Shaping a helical minibinder against a DUF5673 protein

A surface rich in leucine and aromatic side chains poses a problem of fit: a binder must cover the nonpolar groups without crowding them, while accommodating the polar and charged groups among them. The DUF5673 domain-containing protein from Flavobacteriales presents such a site to a minibinder of 86 residues. All structures and outcomes described here are computed predictions, not laboratory measurements.

Target sequence: MQIKFMKFSYANKRLYLNLVLGILWTIIGSSYFFEKENMKWNHYLFIVLGLLYLMMFAYEYLNKYFEITNEKIKLFSIPQKEIKISDIEEVKYYADEYTFKTENKSLKIVKSQVNKTQLSELENFFTNLQTELKKNAV

Starting binder sequence: SMLRFSIKVIALVAEDDPHQAYTGARTLLIVLKILLADVQEEIKNGEGGLIANKREEKEYKEMIEEVEELIKEIEKMIAAEDAAHN

Co-folded model of the target and the binder:
Amino acid sequence: MQIKFMKFSYANKRLYLNLVLGILWTIIGSSYFFEKENMKWNHYLFIVLGLLYLMMFAYEYLNKYFEITNEKIKLFSIPQKEIKISDIEEVKYYADEYTFKTENKSLKIVKSQVNKTQLSELENFFTNLQTELKKNAV
Amino acid sequence: SMLRFSIKVIALVAEDDPHQAYTGARTLLIVLKILLADVQEEIKNGEGGLIANKREEKEYKEMIEEVEELIKEIEKMIAAEDAAHN
């Protein structure tokens, strides 16, 4: 199997929801600065919430969802996770989730969270790996 | 999730500024209803994974109920402020 470097993005709907909410919360929170002289700490909460959404959007936009190389699958969660492809003993697909298991850990990728333009690449990789693992089990 | 954390933030703001909390809660309710309608359309059309879409639908319905209850509490706070002012 020839596996080149592949980097998979989040689905657009999933990704840009954080941007929209971040902008909305920041706008709502910012209205305090134009109307009040004495600001309490809890008046900043919507601004902080907005910034958290915007930082999450930036992280997901820049780092993407996961990557597959010849040697490993790396998930850009917080904290980041990775597994070696040679260590994978079982793969399965169930209920919209791809699961890649090794002896001591597993990695899950949610199909609906993957950008739709890249699903064919993911399916080809999964199918090829699943076939390879079945050959070794015989 | 971040959406459920947003509900908690609205509740905290309500303790000091119920009017701004009301604006935030109404905004979140609109967003949640849009998300629910979108996932219900996907279910109707047989798009995506049925189990995952049903899970999302349940989550959005639960959050909508939480926000509607929170809006009722905020409305009580505003009414109490108006009554105390008069």

Each variant is compared with the working design, the best so far, which is initially the starting binder. Substitutions are always in the binder.

Q20→Y replaces a helix 2 glutamine that rests against target Y32 and F46. Predicted binding is about the same, and Q20 stays. The tyrosine keeps both contacts and also reaches target H43, apparently to little benefit.

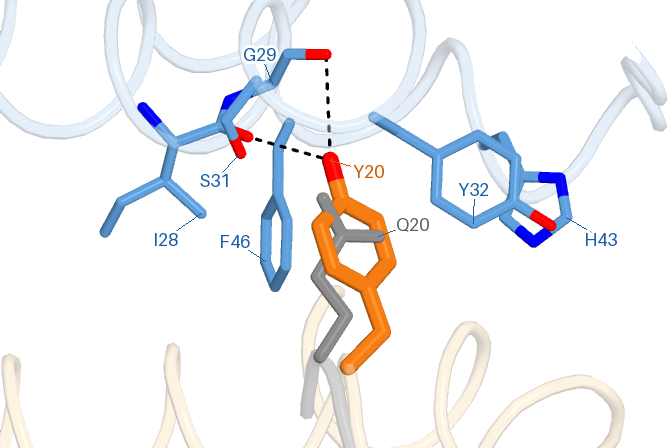
Q20→Y near target Y32, H43 and F46, with the old side chain gray, the new one orange and target residues blue. These views use one predicted model apiece and draw its polar contacts as dashes; the text counts only contacts that most of the models share.

D16→N removes the charge from a helix 1 aspartate that forms a salt bridge with target K40, touches N42 and hydrogen-bonds to H43. The modelled interface improves, and N16 enters the working design. The asparagine gives up those partners to lie against target W41. A neutral group may suit this spot because it sheds water more cheaply than a carboxylate does.

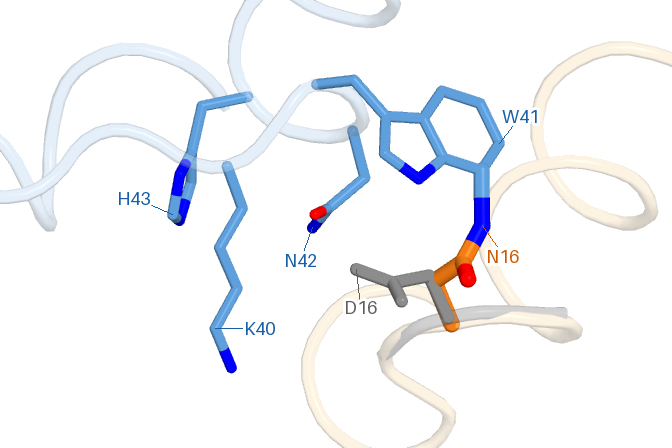
D16→N beside target K40, W41, N42 and H43.

Q20→S shortens the glutamine, which now hydrogen-bonds to the backbone of target I28 besides touching Y32 and F46. The variant underperforms in silico and is set aside. Serine hydrogen-bonds to target Y32 and H43, and binder D17 also bonds to that histidine, but these gains probably cannot make up for losing touch with target F46 and I28.

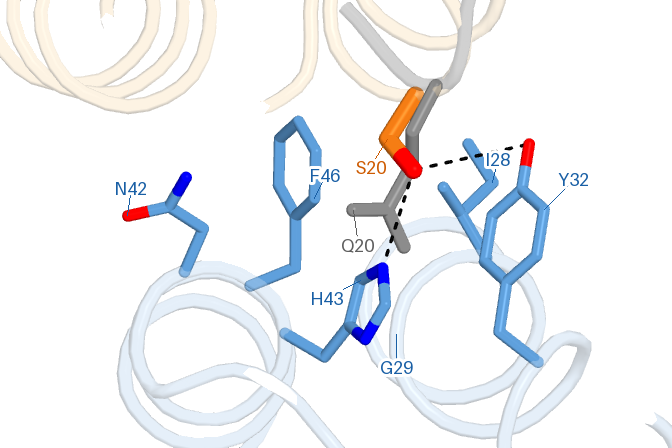
Q20→S with target I28, Y32, H43 and F46.

M2→Q alters the start of helix 1, where methionine lies against target L52, Y53 and M56 and makes a backbone hydrogen bond to Y53. Predicted binding is far weaker, so M2 remains. The model cannot place this variant reliably, and one can only infer that a polar amide is a poor match for these largely nonpolar neighbours.

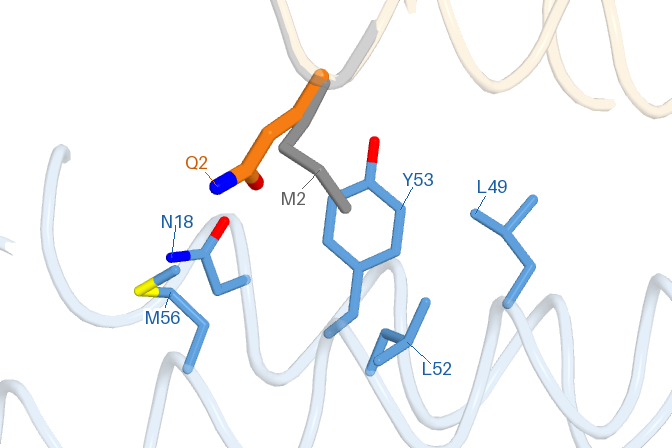
M2→Q among target L52, Y53 and M56.

G49→D adds a side chain to a loop glycine that only grazes target D96. The variant is superior by the score and becomes the working design. The aspartate hydrogen-bonds to target Y93 and the D96 backbone, and sits against A95 and D96. Securing this separate patch seems to outweigh losses elsewhere: binder M2 leaves target L52, and binder L3 loses its backbone bond to target Y53.

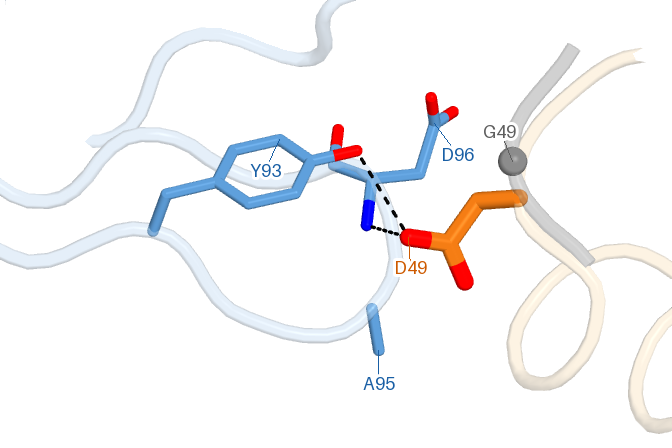
G49→D beside target Y93, A95 and D96.

Q20→R puts a long, positively charged side chain where glutamine meets target Y32 and F46. The modelled interface deteriorates, and Q20 is retained. Arginine keeps target Y32, hydrogen-bonds to S31 and forms a salt bridge with E35, but leaves F46. Serine also loses that contact whereas tyrosine preserves it, suggesting that covering the ring matters more than adding polar bonds.

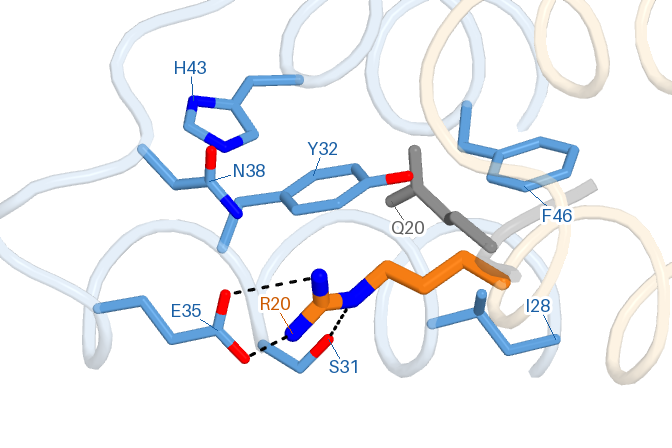
Q20→R with target S31, Y32, E35 and F46.

L3→N exchanges a helix 1 leucine that lightly brushes target L21 and Y53. The variant is level by the score and is not adopted. Asparagine hydrogen-bonds to target Y53 through both side chain and backbone, and binder M2 regains target L52, yet these additions bring no evident advantage.

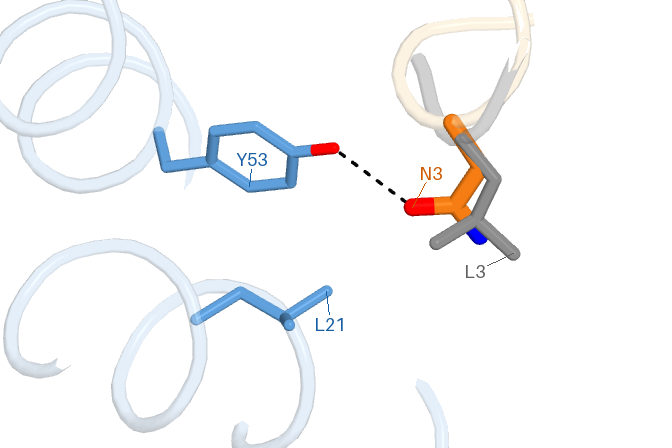
L3→N near target L21 and Y53.

D17→Q + E42→S changes a loop aspartate hydrogen-bonded to target Y32 and a helix 2 glutamate that here scarcely reaches target K13. Predicted binding holds steady, and the working design keeps both acids. Binder Q17 rests on target H43 instead, while S42 finds no lasting partner. Neither charge appears essential, although opposing effects could cancel.

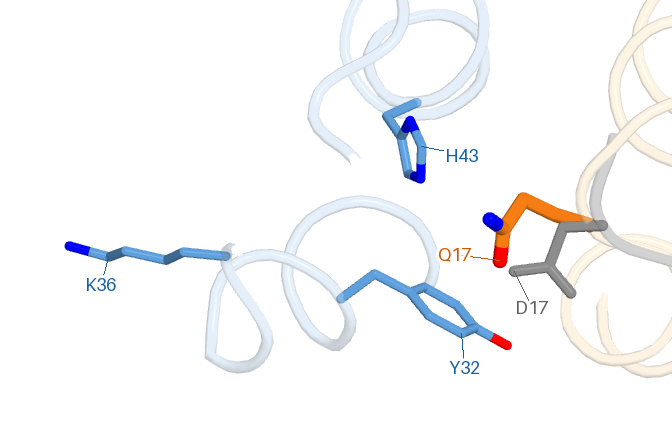
D17→Q with target Y32, K36 and H43.

M2→Y + G24→V enlarges both the methionine lying on target Y53 and M56 and a helix 2 glycine just within reach of target W25, I28 and F46. By the model, this variant is far less likely to bind, and it is discarded. No dependable bound arrangement emerges. Crowding is plausible at either position, so neither substitution alone can be blamed.

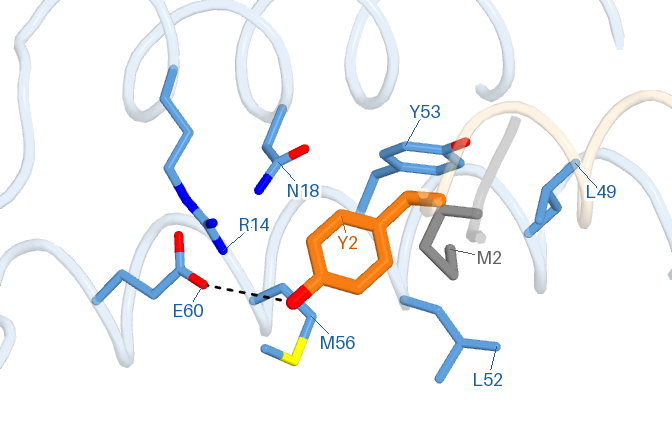
M2→Y among target L52, Y53 and M56.

F5→L + N16→D modifies two helix 1 residues that touch target L49 and N42, respectively. The pair is inferior by the score and is dropped. Leucine still meets target L49, and aspartate restores the salt bridge to target K40 and hydrogen-bonds to N42, but binder I10 loses target W25. The result agrees with the earlier preference for a neutral residue 16, though the smaller residue 5 may contribute.

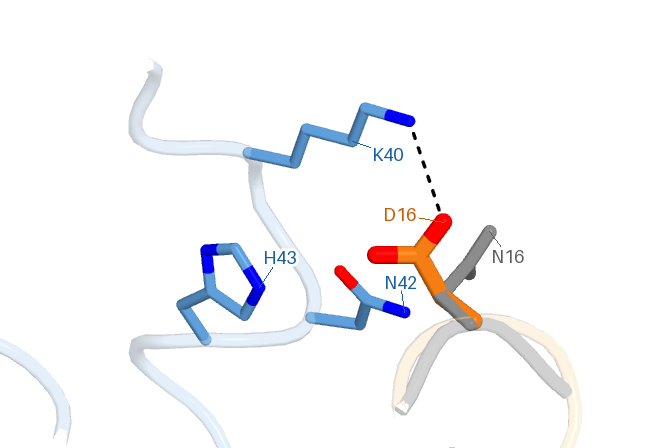
N16→D beside target K40, N42 and H43.

A52→I adds bulk to a helix 3 alanine that sits against target D96. The modelled interface deteriorates sharply, so alanine stays. Isoleucine still touches that aspartate, but binder D49 loses target Y93 and A95, and binder I51 loses target Y94. The branched side chain probably pries its neighbours away from this patch.

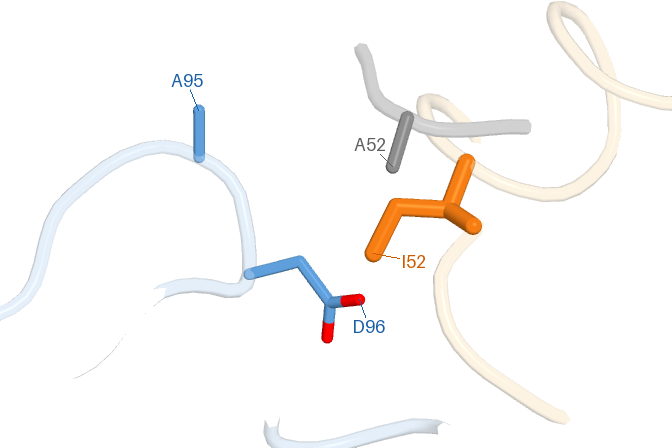
A52→I next to target A95 and D96.

L28→F introduces an aromatic ring where a helix 2 leucine contacts target W25. This variant outperforms the working design in silico and takes its place. Phenylalanine spans target L21 as well as W25, although binder T23 loses target I28. The broad ring likely covers this nonpolar surface more completely.

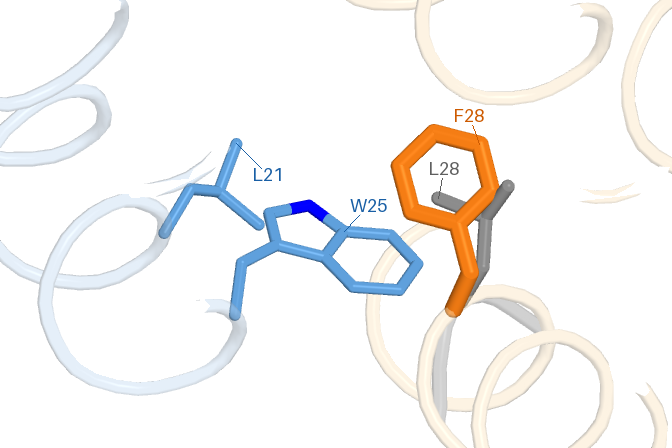
L28→F with target L21 and W25.

V13→L lengthens a helix 1 valine nestled against target L45 and F46. Predicted binding is much weaker, and valine is kept. Leucine retains target F46 but trades L45 for the polar N42, while binder D17 regains target Y32. The longer side chain seems to overshoot a space that valine fits.

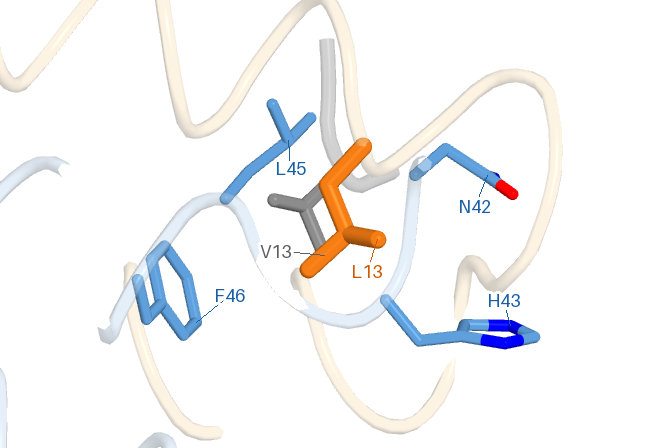
V13→L near target N42, L45 and F46.

S6→F replaces a small helix 1 residue that touches target W25 and hydrogen-bonds to Y53. The variant is far inferior by the score and is not carried forward. Its placement on the target is uncertain, but phenylalanine cannot make the serine's side-chain hydrogen bond and may be too large for the space.

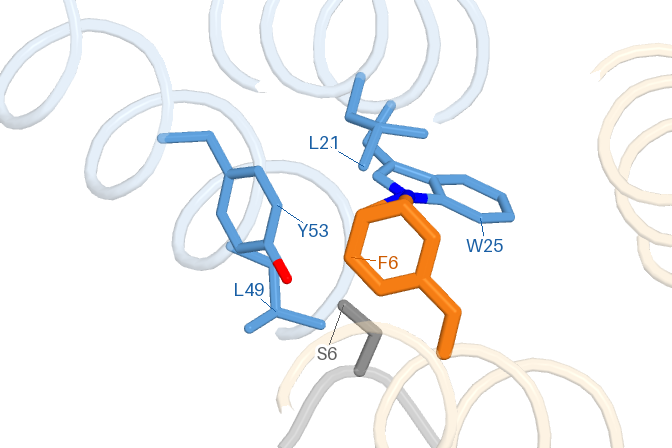
S6→F among target W25, L49 and Y53.

L3→E places a charge at the leucine that skims target L21 and Y53. By the model, binding is about as likely as before, and L3 remains. Glutamate hydrogen-bonds to target Y53, as asparagine does, with a similar lack of effect. This position appears tolerant of polar side chains.

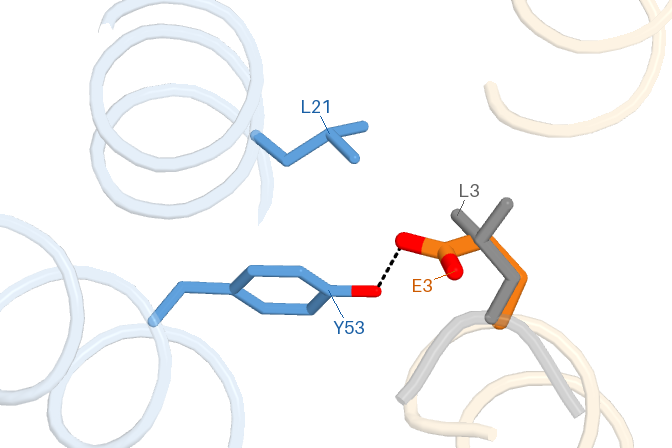
L3→E near target L21 and Y53.

S6→D + N16→G changes the serine contacting target W25 and Y53 together with the asparagine resting on target N42. Predicted binding is stronger, and both substitutions join the working design. Aspartate hydrogen-bonds to target W25 and Y53 and fits against both and L49, while glycine makes only glancing contact. Binder L12 gains a backbone bond to target N42 and binder T23 recovers target I28, though binder M2 loses its backbone bond to target Y53. A carboxylate can accept hydrogen bonds from both an indole and a phenol, which may explain the gain, but neither substitution is tested alone.

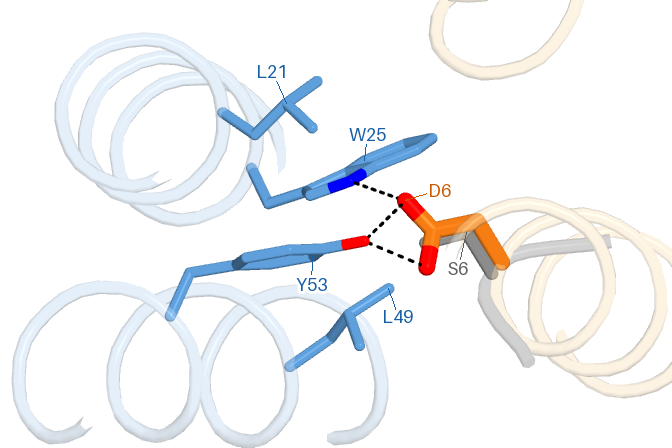
S6→D among target W25, L49 and Y53.

E42→Q neutralizes a glutamate that now forms a salt bridge with target K13. The variant performs about equally in silico, so E42 stays. Glutamine hardly reaches the lysine, suggesting that this salt bridge contributes little.

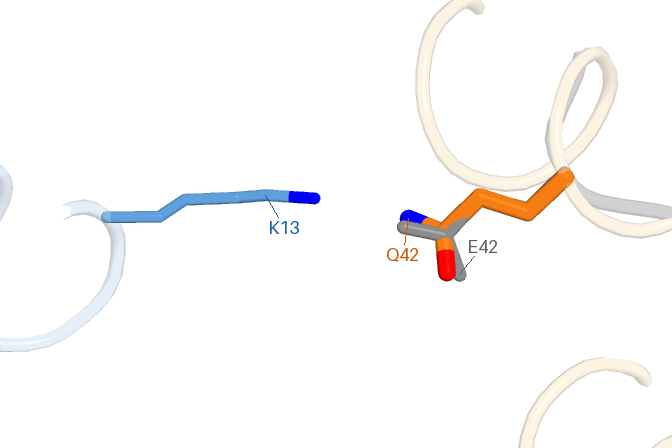
E42→Q beside target K13.

The best design overall carries S6→D + D16→G + L28→F + G49→D relative to the start. Its predicted binding is far stronger than that of the starting binder, and its interface is modelled with confidence.

Final binder sequence: SMLRFDIKVIALVAEGDPHQAYTGARTFLIVLKILLADVQEEIKNGEGDLIANKREEKEYKEMIEEVEELIKEIEKMIAAEDAAHN

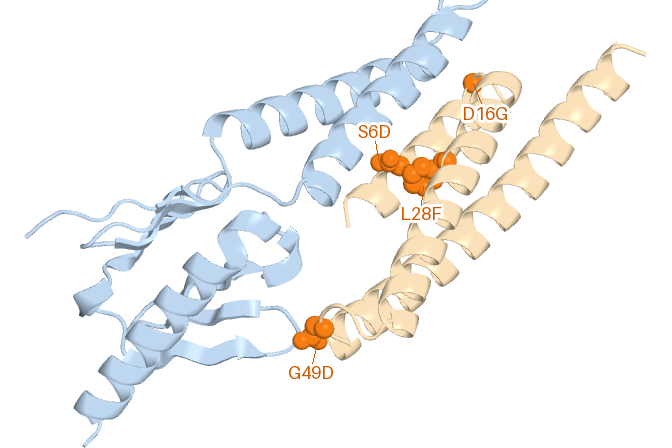
The final complex, with the target pale blue, the binder pale orange and the side chains that differ from the start as orange spheres.

The predictions favor a closely fitted nonpolar face. On binder helix 1, M2 covers target Y53 and M56, while binder F5, V9, I10, L12 and V13 together cover target W25, L45, F46 and L49. On helix 2, phenylalanine is preferred to leucine at 28, against target L21 and W25, and position 20 does best with a side chain that reaches both target Y32 and F46, as glutamine and tyrosine do.

Among polar groups, the model favors aspartate at binder 49, bonding to target Y93 and the D96 backbone, and a neutral residue at binder 16. It also favors aspartate at binder 6, bonding to target W25 and Y53, at least when paired with G16. Binder positions 3, 17 and 42 tolerate the changes tried. The predictions argue against extra bulk at 13 and 52, a large ring at 6, glutamine at 2, enlarging 2 and 24 together, and giving up contact with target F46 for the sake of a hydrogen bond or salt bridge.